Interviewer: How does a small helical binder grip a site where aromatic and aliphatic patches lie among many charged side chains? That is the problem posed by this guanylate kinase from Rhodobacterales.

The target sequence is MAYRQLNPGILIVLSSPSGAGKTSLATDIVGKNKEVVFSVSVTTRSPRRGEIEGREYYFTDRSKFDSMVRKSEFIEYAEVFGNFYGTPKKDIETLIRRGRDVIFDVDWQGGTQIRNSHLASSVVSIFILPPSIHVLKERLLSRAQDDQSTVDARMLEARSEISHWTEYDYVLINDDFVKVRDCIIKIIEVEKMRRQRQSLLPDFIAHLNNEFDLIKDKM

The starting minibinder is HFDRYGEGATEQEEMRRILLYLANFAERFGPDPEHKRATIAVARAYLAKYPDDEQVRAVLARLEAL

A model of the two together, with the target as the first chain:
């Protein structure tokens, strides 16, 4: 009932360099807010032990994936060294129509496709920065087992991600997990207050105008 | 939460992902000379460990051609 009366959901593109805390923030938000969900991608890689169809991914073969690309069935897709990943448009459309907000945990390439999609007007983009490069590097080193060349590569990737900070609607510095999480929740709430996202407003205004007409007739 | 690049990836898989990402970035936005040089150094260090990785060898060739 309550969700039936809510405005359409929004698409949240949440991006950060690795080690800035994005995954922990997104997981906590989804775990504490029933209306916020993750997207589930289609992939051509084989399931790993413990993965379940429809939970982590929808698993498919390359031929079917390529057919979906040709039919424009993905809101975003990417190749990662021979394995393909894509997010079905229809799943996202259904979720937002039902008032669910969808978090996309993607890099700038996936974010660009979503922002340029047919759902562009529903998109809110948020970039999460580490509080310093020292903290970023410390978190990357603490992942254990990574050698120095892997850390160097991740630092280069992080610099590239950060260089695109101006492409995002919101930029947050993660120096306090709870504060940043609460800021993301506030952004979602405020964005849903924009008149353009409130699909029921025209009907509500029409109702108010009818009430004015009824009062005038009694006069 | 499961992402396409994260949980379960080996160090080798992660390095390949990052190198492809950096090459695509340099091609799309034009290479900053220092970023390009550093990326090439990482690709060469990778290939010293995994000399038969033809995907990364192709990535290195793309970077050197920029």
């Amino acid at each position: 009932m309550a969700y039936r009366q809510l405005n359409p959901g929004i698409l949240i593109v949440l991006s950060s360099p690795s080690g800035a805390g994005k995954t922990s923030l997104a997981t906590d938000i989804v775990g504490k807010n029933k209306e916020v969900v993750f997207s589930v991608s289609v992939t051509t890689r084989s399931p790993r032990r413990g993965e379940i169809e429809g939970r982590e991914y929808y698993f498919t073969d390359r031929s079917k994936f390529d057919s979906m690309v040709r039919k424009s069935e993905f809101i975003e897709y990417a190749e990662v060294f021979g394995n393909f990943y894509g997010t079905p448009k229809k799943d996202i459309e259904t979720l937002i129509r039902r008032g669910r907000d969808v978090i996309f945990d993607v890099d700038w390439q996936g974010g660009t496709q979503i922002r340029n999609s047919h759902l562009a007007s529903s998109v809110v983009s948020i970039f999460i920065l580490p509080p310093s490069i020292h903290v970023l590097k410390e978190r990357l080193l603490s992942r254990a087992q990574d050698d120095q060349s892997t850390v160097d590569a991740r630092m280069l990737e992080a610099r590239s991600e950060i260089s695109h900070w101006t492409e995002y609607d919101y930029v947050l510095i993660n120096d306090d997990f709870v504060k940043v999480r609460d800021c993301i929740i506030k952004i979602i709430e405020v964005e849903k207050m924009r008149r353009q996202r409130q699909s029921l407003l025209p009907d509500f205004i029409a109702h108010l105008n009818n009430e004015f007409d009824l009062i005038k007739d009694k006069m | 939460h499961f992402d396409r690049y994260g949980e379960g990836a080996t160090e080798q898989e992660e390095m390949r992902r990052i190198l492809l990402y950096l090459a695509n970035f340099a091609e799309r936005f034009g290479p900053d000379p220092e970023h390009k040089r550093a990326t090439i150094a990482v690709a060469r260090a990778y290939l010293a460990k995994y000399p038969d990785d033809e995907q990364v060898r192709a990535v290195l060739a793309r970077l050197e051609a920029l």

Designer: It has to cover the nonpolar patches while leaving polar groups a partner or access to water. All structures and binding effects here are computed estimates, with no experimental test behind them.

Interviewer: What happens with L20Y, in the binder's first helix?

Designer: The modelled interface improves, and this becomes the parent. Leucine lies against the target's Phe81. Tyrosine keeps that contact, reaches the target's Val80 and hydrogen-bonds to its Glu79. A ring with a polar tip plausibly suits a nonpolar patch with an acidic edge.

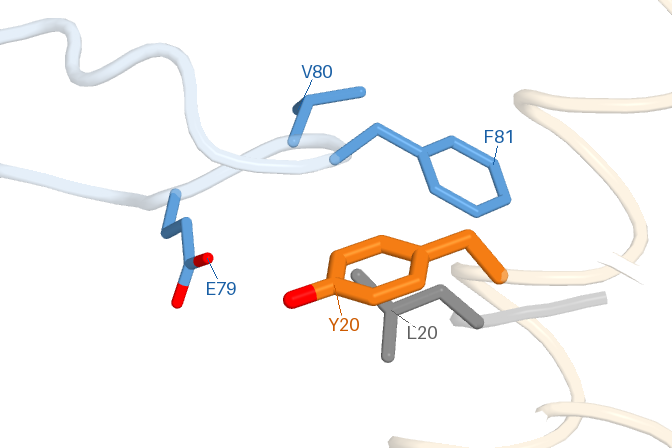
L20Y, with the old side chain gray, the new one orange, and target Glu79, Val80 and Phe81 blue. These views use one predicted model apiece and draw its polar contacts as dashes; the text follows the consensus of the predictions, so the two can differ.

Interviewer: And H35F, in the second helix?

Designer: The result is about level, so the parent stays. Histidine's hydrogen bond to target Ser160 gives way to packing against Ser160 and nearby Leu156, apparently an even trade.

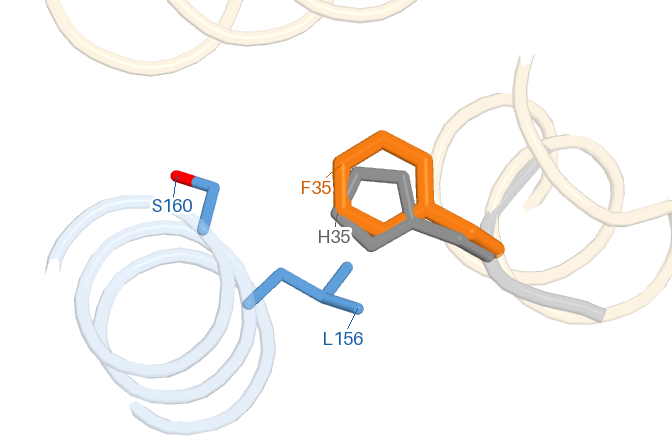
H35F beside target Leu156 and Ser160.

Interviewer: What about M15A, F29Q and H35A together?

Designer: The calculation strongly disfavors them. Ala15 loses methionine's hold on target Ser149, Thr150 and Ala153. Gln29 only grazes target Trp108 and His164, and Ala35 cannot make the bond to target Ser160. Lost packing is a likely cause, but no single swap can be blamed.

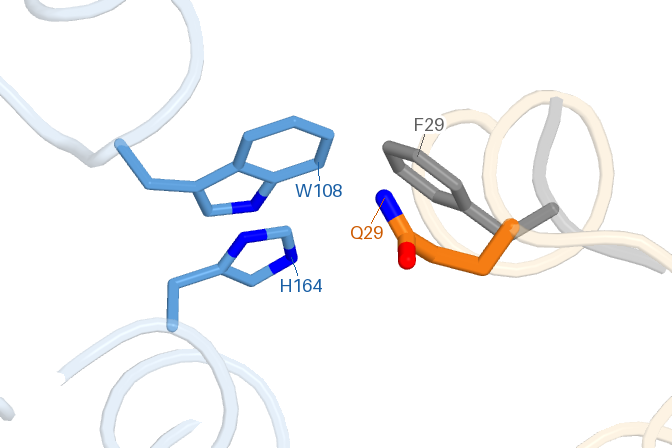
F29Q beside target Trp108 and His164.

Interviewer: How does M15N fare alone?

Designer: The modelled interface deteriorates. Asparagine hydrogen-bonds to target Thr150 but gives up methionine's broader packing along that target helix. This position seems to need nonpolar coverage more than a polar bond.

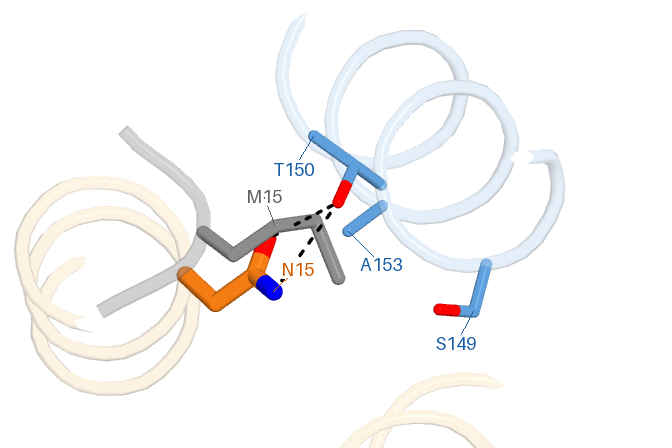
M15N beside target Ser149, Thr150 and Ala153.

Interviewer: What does Y20W do?

Designer: It makes little difference, and tyrosine stays. Tryptophan also covers target Val80 and Phe81, while leaning on target Glu79 and bonding to its backbone. Either large aromatic appears to serve.

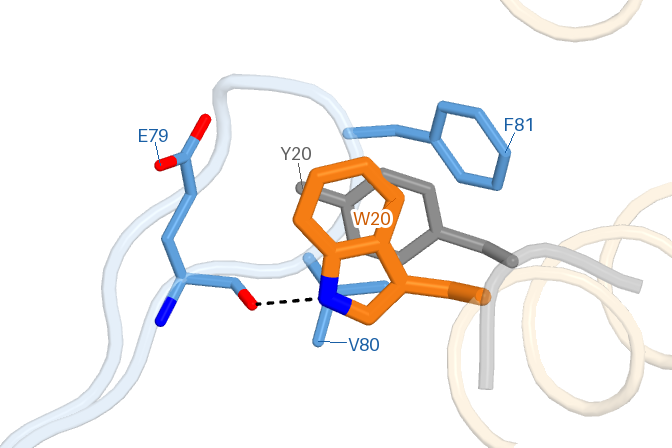
Y20W beside target Glu79, Val80 and Phe81.

Interviewer: Suppose the first helix takes E11R, E14N and Y20K.

Designer: Then the modelled interface deteriorates sharply. Arg11 loses glutamate's hydrogen bonds to target Thr150 and the Asp147 backbone. Position 14 only brushes the target either way. Lys20 gives up the ring's packing on target Val80 and Phe81 and scarcely reaches Glu79, despite their opposite charges. The trial cannot separate these effects.

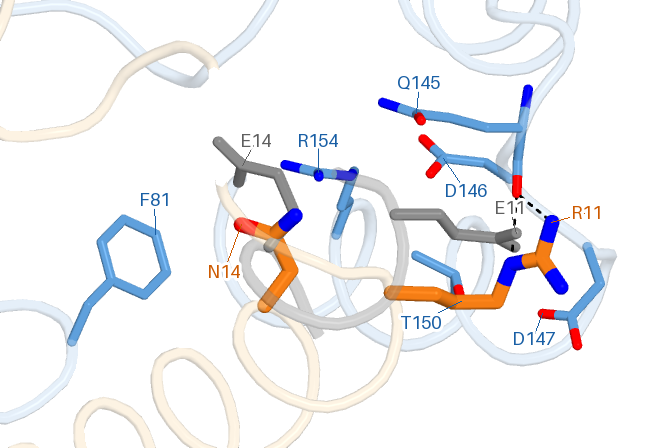
E11R and E14N with target Asp146, Asp147, Thr150 and Arg154 among the residues drawn.

Interviewer: What comes of R16K, F29W and V42T?

Designer: They are heavily disfavored. Lys16 still meets target Phe81, and Trp29 still meets target Trp108 and His164. Thr42, in the second helix, loses most of valine's contact with target Asp152 and Ala153, and binder Phe25 leaves target Trp108. Those losses may contribute, though they don't clearly explain so large a drop.

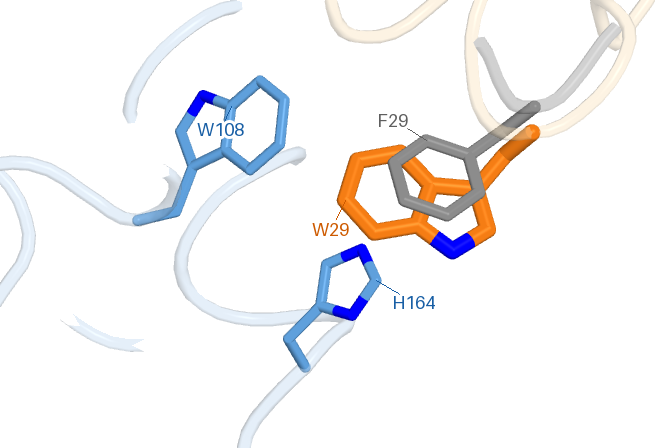
F29W beside target Trp108 and His164.

Interviewer: And E7N, E11R and A38W?

Designer: The modelled interface deteriorates greatly. Asn7 gains a backbone hydrogen bond to target Arg48. Arg11 trades glutamate's hydrogen bonds for a salt bridge to target Asp146, but sits near the target's positive Arg154. Trp38 rests on target Leu156 as alanine did, while binder His35 loses its bond to target Ser160. Repulsion and crowding are both possible, but neither is isolated.

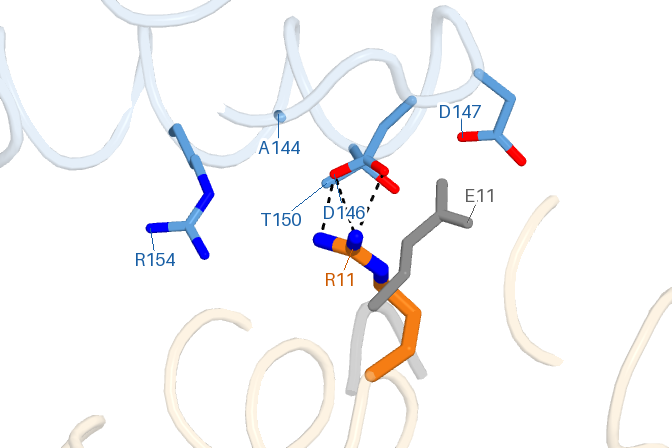
E11R beside target Asp146, Asp147, Thr150 and Arg154.

Interviewer: How about R16M, Y21K and V59A?

Designer: The calculation disfavors them by a wide margin and cannot place the binder reliably. In the parent, Arg16 and Val59 contact target Phe81, while Tyr21 hydrogen-bonds to target Trp108 and Glu161 and lies against Glu157 and Ser160. Losing that well-connected ring is a reasonable suspect, but the other swaps could matter too.

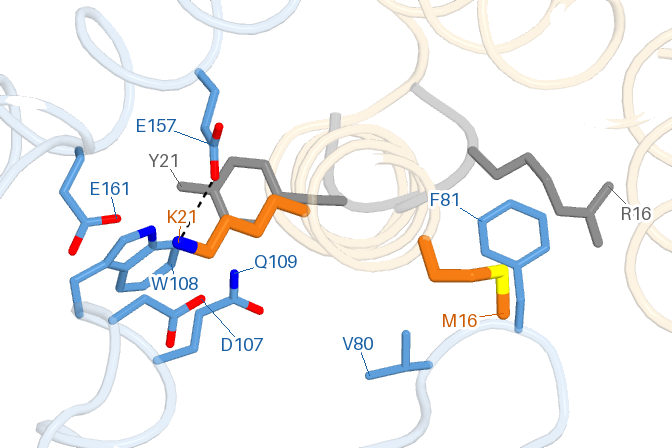
Y21K and R16M with target Phe81, Trp108, Glu157 and Glu161 among the residues drawn.

Interviewer: What about L22M, in the first helix?

Designer: It is strongly disfavored, leaving no trustworthy binding arrangement. The parent's Leu22 sits against target Leu156. Its branched shape may fit there, or support the binder's fold, in a way flexible methionine cannot, but there are no dependable new contacts to judge from.

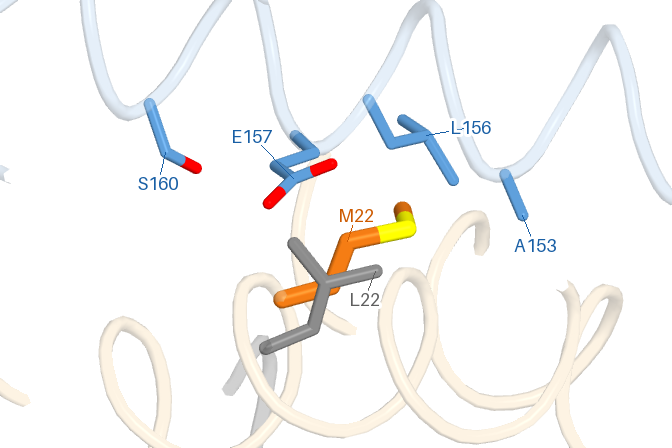
L22M laid onto the parent's pose, beside target Ala153, Leu156, Glu157 and Ser160.

Interviewer: What follows from E11P?

Designer: Essentially no change, so glutamate stays. Proline drops the bonds to target Thr150 and Asp147, but also removes a negative charge near the target's Asp146 and Asp147. These effects may cancel. It suggests that losing glutamate's bonds does not alone explain the trials containing Arg11.

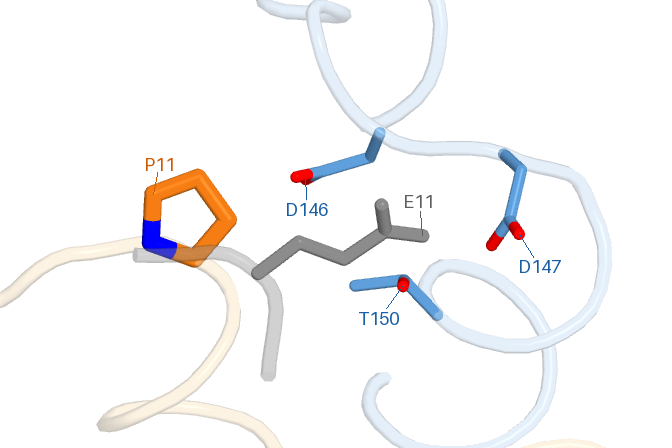
E11P beside target Asp146, Asp147 and Thr150.

Interviewer: And R4V, in the binder's opening loop?

Designer: The modelled interface holds about steady, and the parent is kept. Arginine bonds to target Ser41, pairs with Glu76 and lies on Tyr85, whereas valine makes no lasting contact. Binder Tyr20 also loses its bond to target Glu79. A new bond from binder Asp3 to target Tyr57 may compensate, or the lost contacts may be worth little.

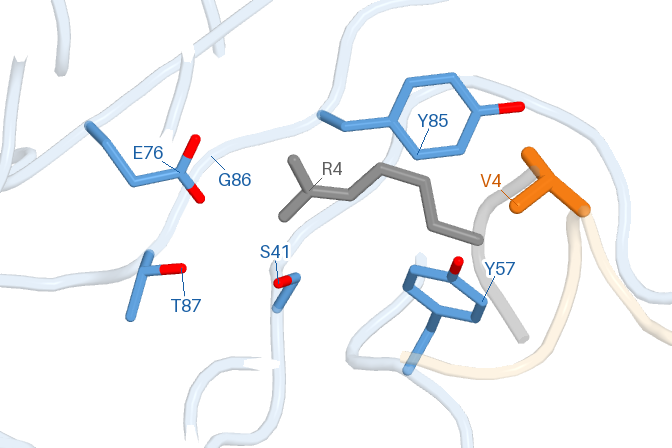
R4V beside target Ser41, Tyr57, Glu76 and Tyr85.

Interviewer: What happens with F25V, R28K and H35F?

Designer: The calculation favors them, giving a new parent. Val25 gives up phenylalanine's packing on target Trp108 and His164 and only skims Ser160. Lys28 loses arginine's contact with target Trp108, and Phe35 exchanges the bond to target Ser160 for packing on Leu156. The contacts don't explain the gain. H35F alone was neutral, so the other swaps or the combination presumably matter.

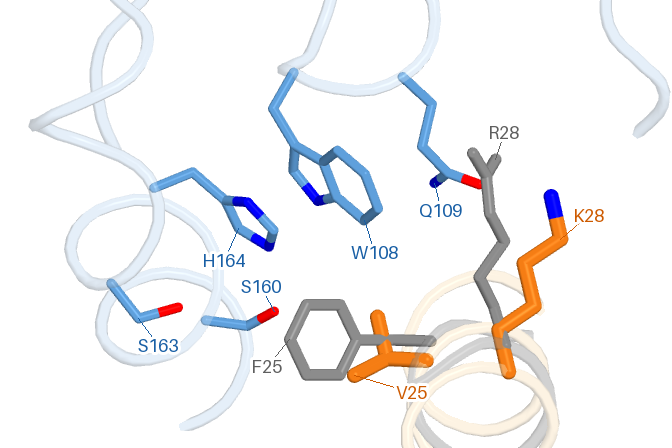
F25V and R28K beside target Trp108, Ser160 and His164.

Interviewer: How do E7P, F29D and T39S fare?

Designer: The modelled interface improves, and all three pass into the parent. Pro7 loses faint contacts with target Arg48 and Glu51, Asp29 leaves target Trp108, and Ser39 grazes target Leu156 as threonine did. Elsewhere, binder Lys28 settles on target Trp108, binder Arg17 meets target Val80, and the binder's Gly6 backbone bonds to target Tyr57. Proline might steady the loop, but the credit belongs to the set.

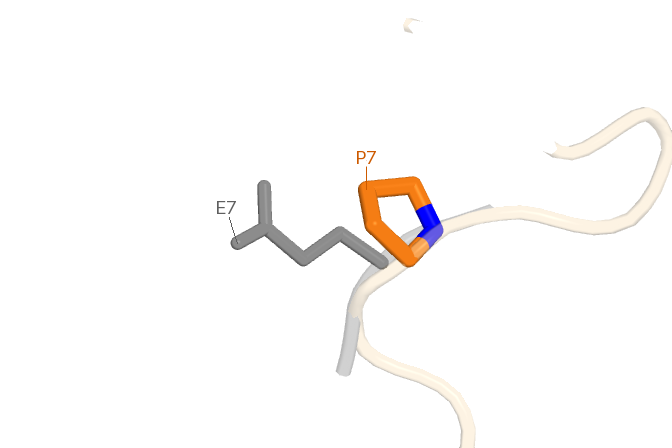
E7P in the binder, with no target residue close enough to be drawn.

Interviewer: And M15F, I18W and A38V?

Designer: They are severely disfavored, and the binder's placement becomes uncertain. In the parent, Met15 covers target Thr150 and Ala153, Ile18 meets target Ala153, Arg154 and Glu157, and Ala38 touches target Leu156. Each swap adds bulk against the same target helix, so overcrowding is a plausible inference.

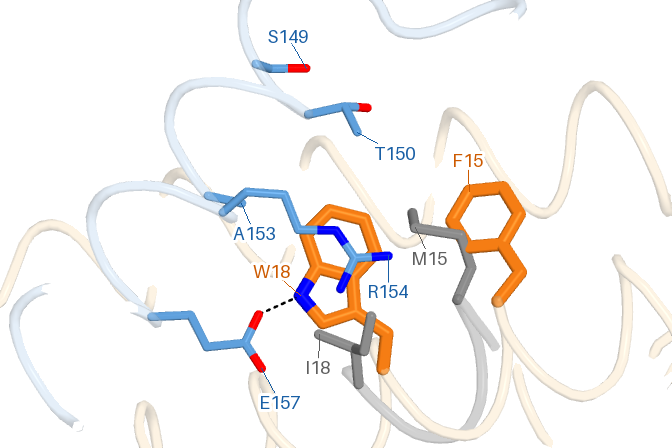
I18W and M15F beside target Thr150, Ala153, Arg154 and Glu157.

Interviewer: Which design is best overall?

Designer: The one carrying E7P, L20Y, F25V, R28K, F29D, H35F and T39S. The calculation favors it far above the start, and its interface is confidently predicted.

Its sequence is HFDRYGPGATEQEEMRRILYYLANVAEKDGPDPEFKRASIAVARAYLAKYPDDEQVRAVLARLEAL

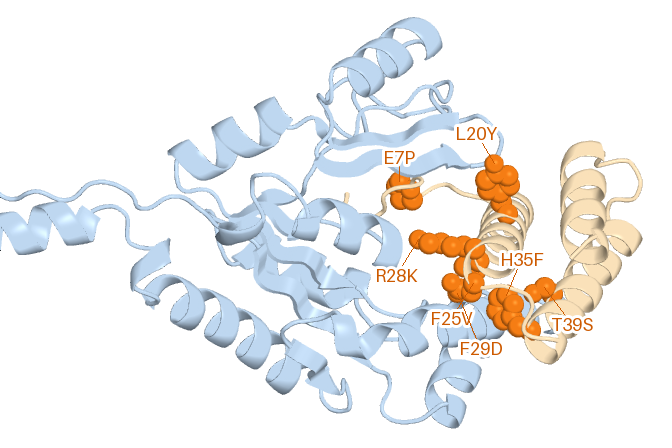
The final complex, with the target pale blue, the binder pale orange and side chains that differ from the start as orange spheres.

Interviewer: So what does this target want from a binder?

Designer: The predictions favor closely fitted nonpolar side chains along the target helix bearing Thr150, Ala153 and Leu156. Single swaps support methionine at binder position 15 and leucine at 22, while the case for Ile18, Ala38 and Val42 rests on combined swaps. They also favor tyrosine or tryptophan at binder position 20, over target Val80 and Phe81, and probably Tyr21, whose hydroxyl can link target Trp108 and Glu161.

Binder positions 4 and 35 look more forgiving, and the best design needs no aromatic at 25 or 29. The predictions argue against a short or polar residue at 15 and methionine at 22. More tentatively, since these came in groups, they discourage arginine at 11, lysine at 20 or 21, and extra bulk at 15, 18 and 38.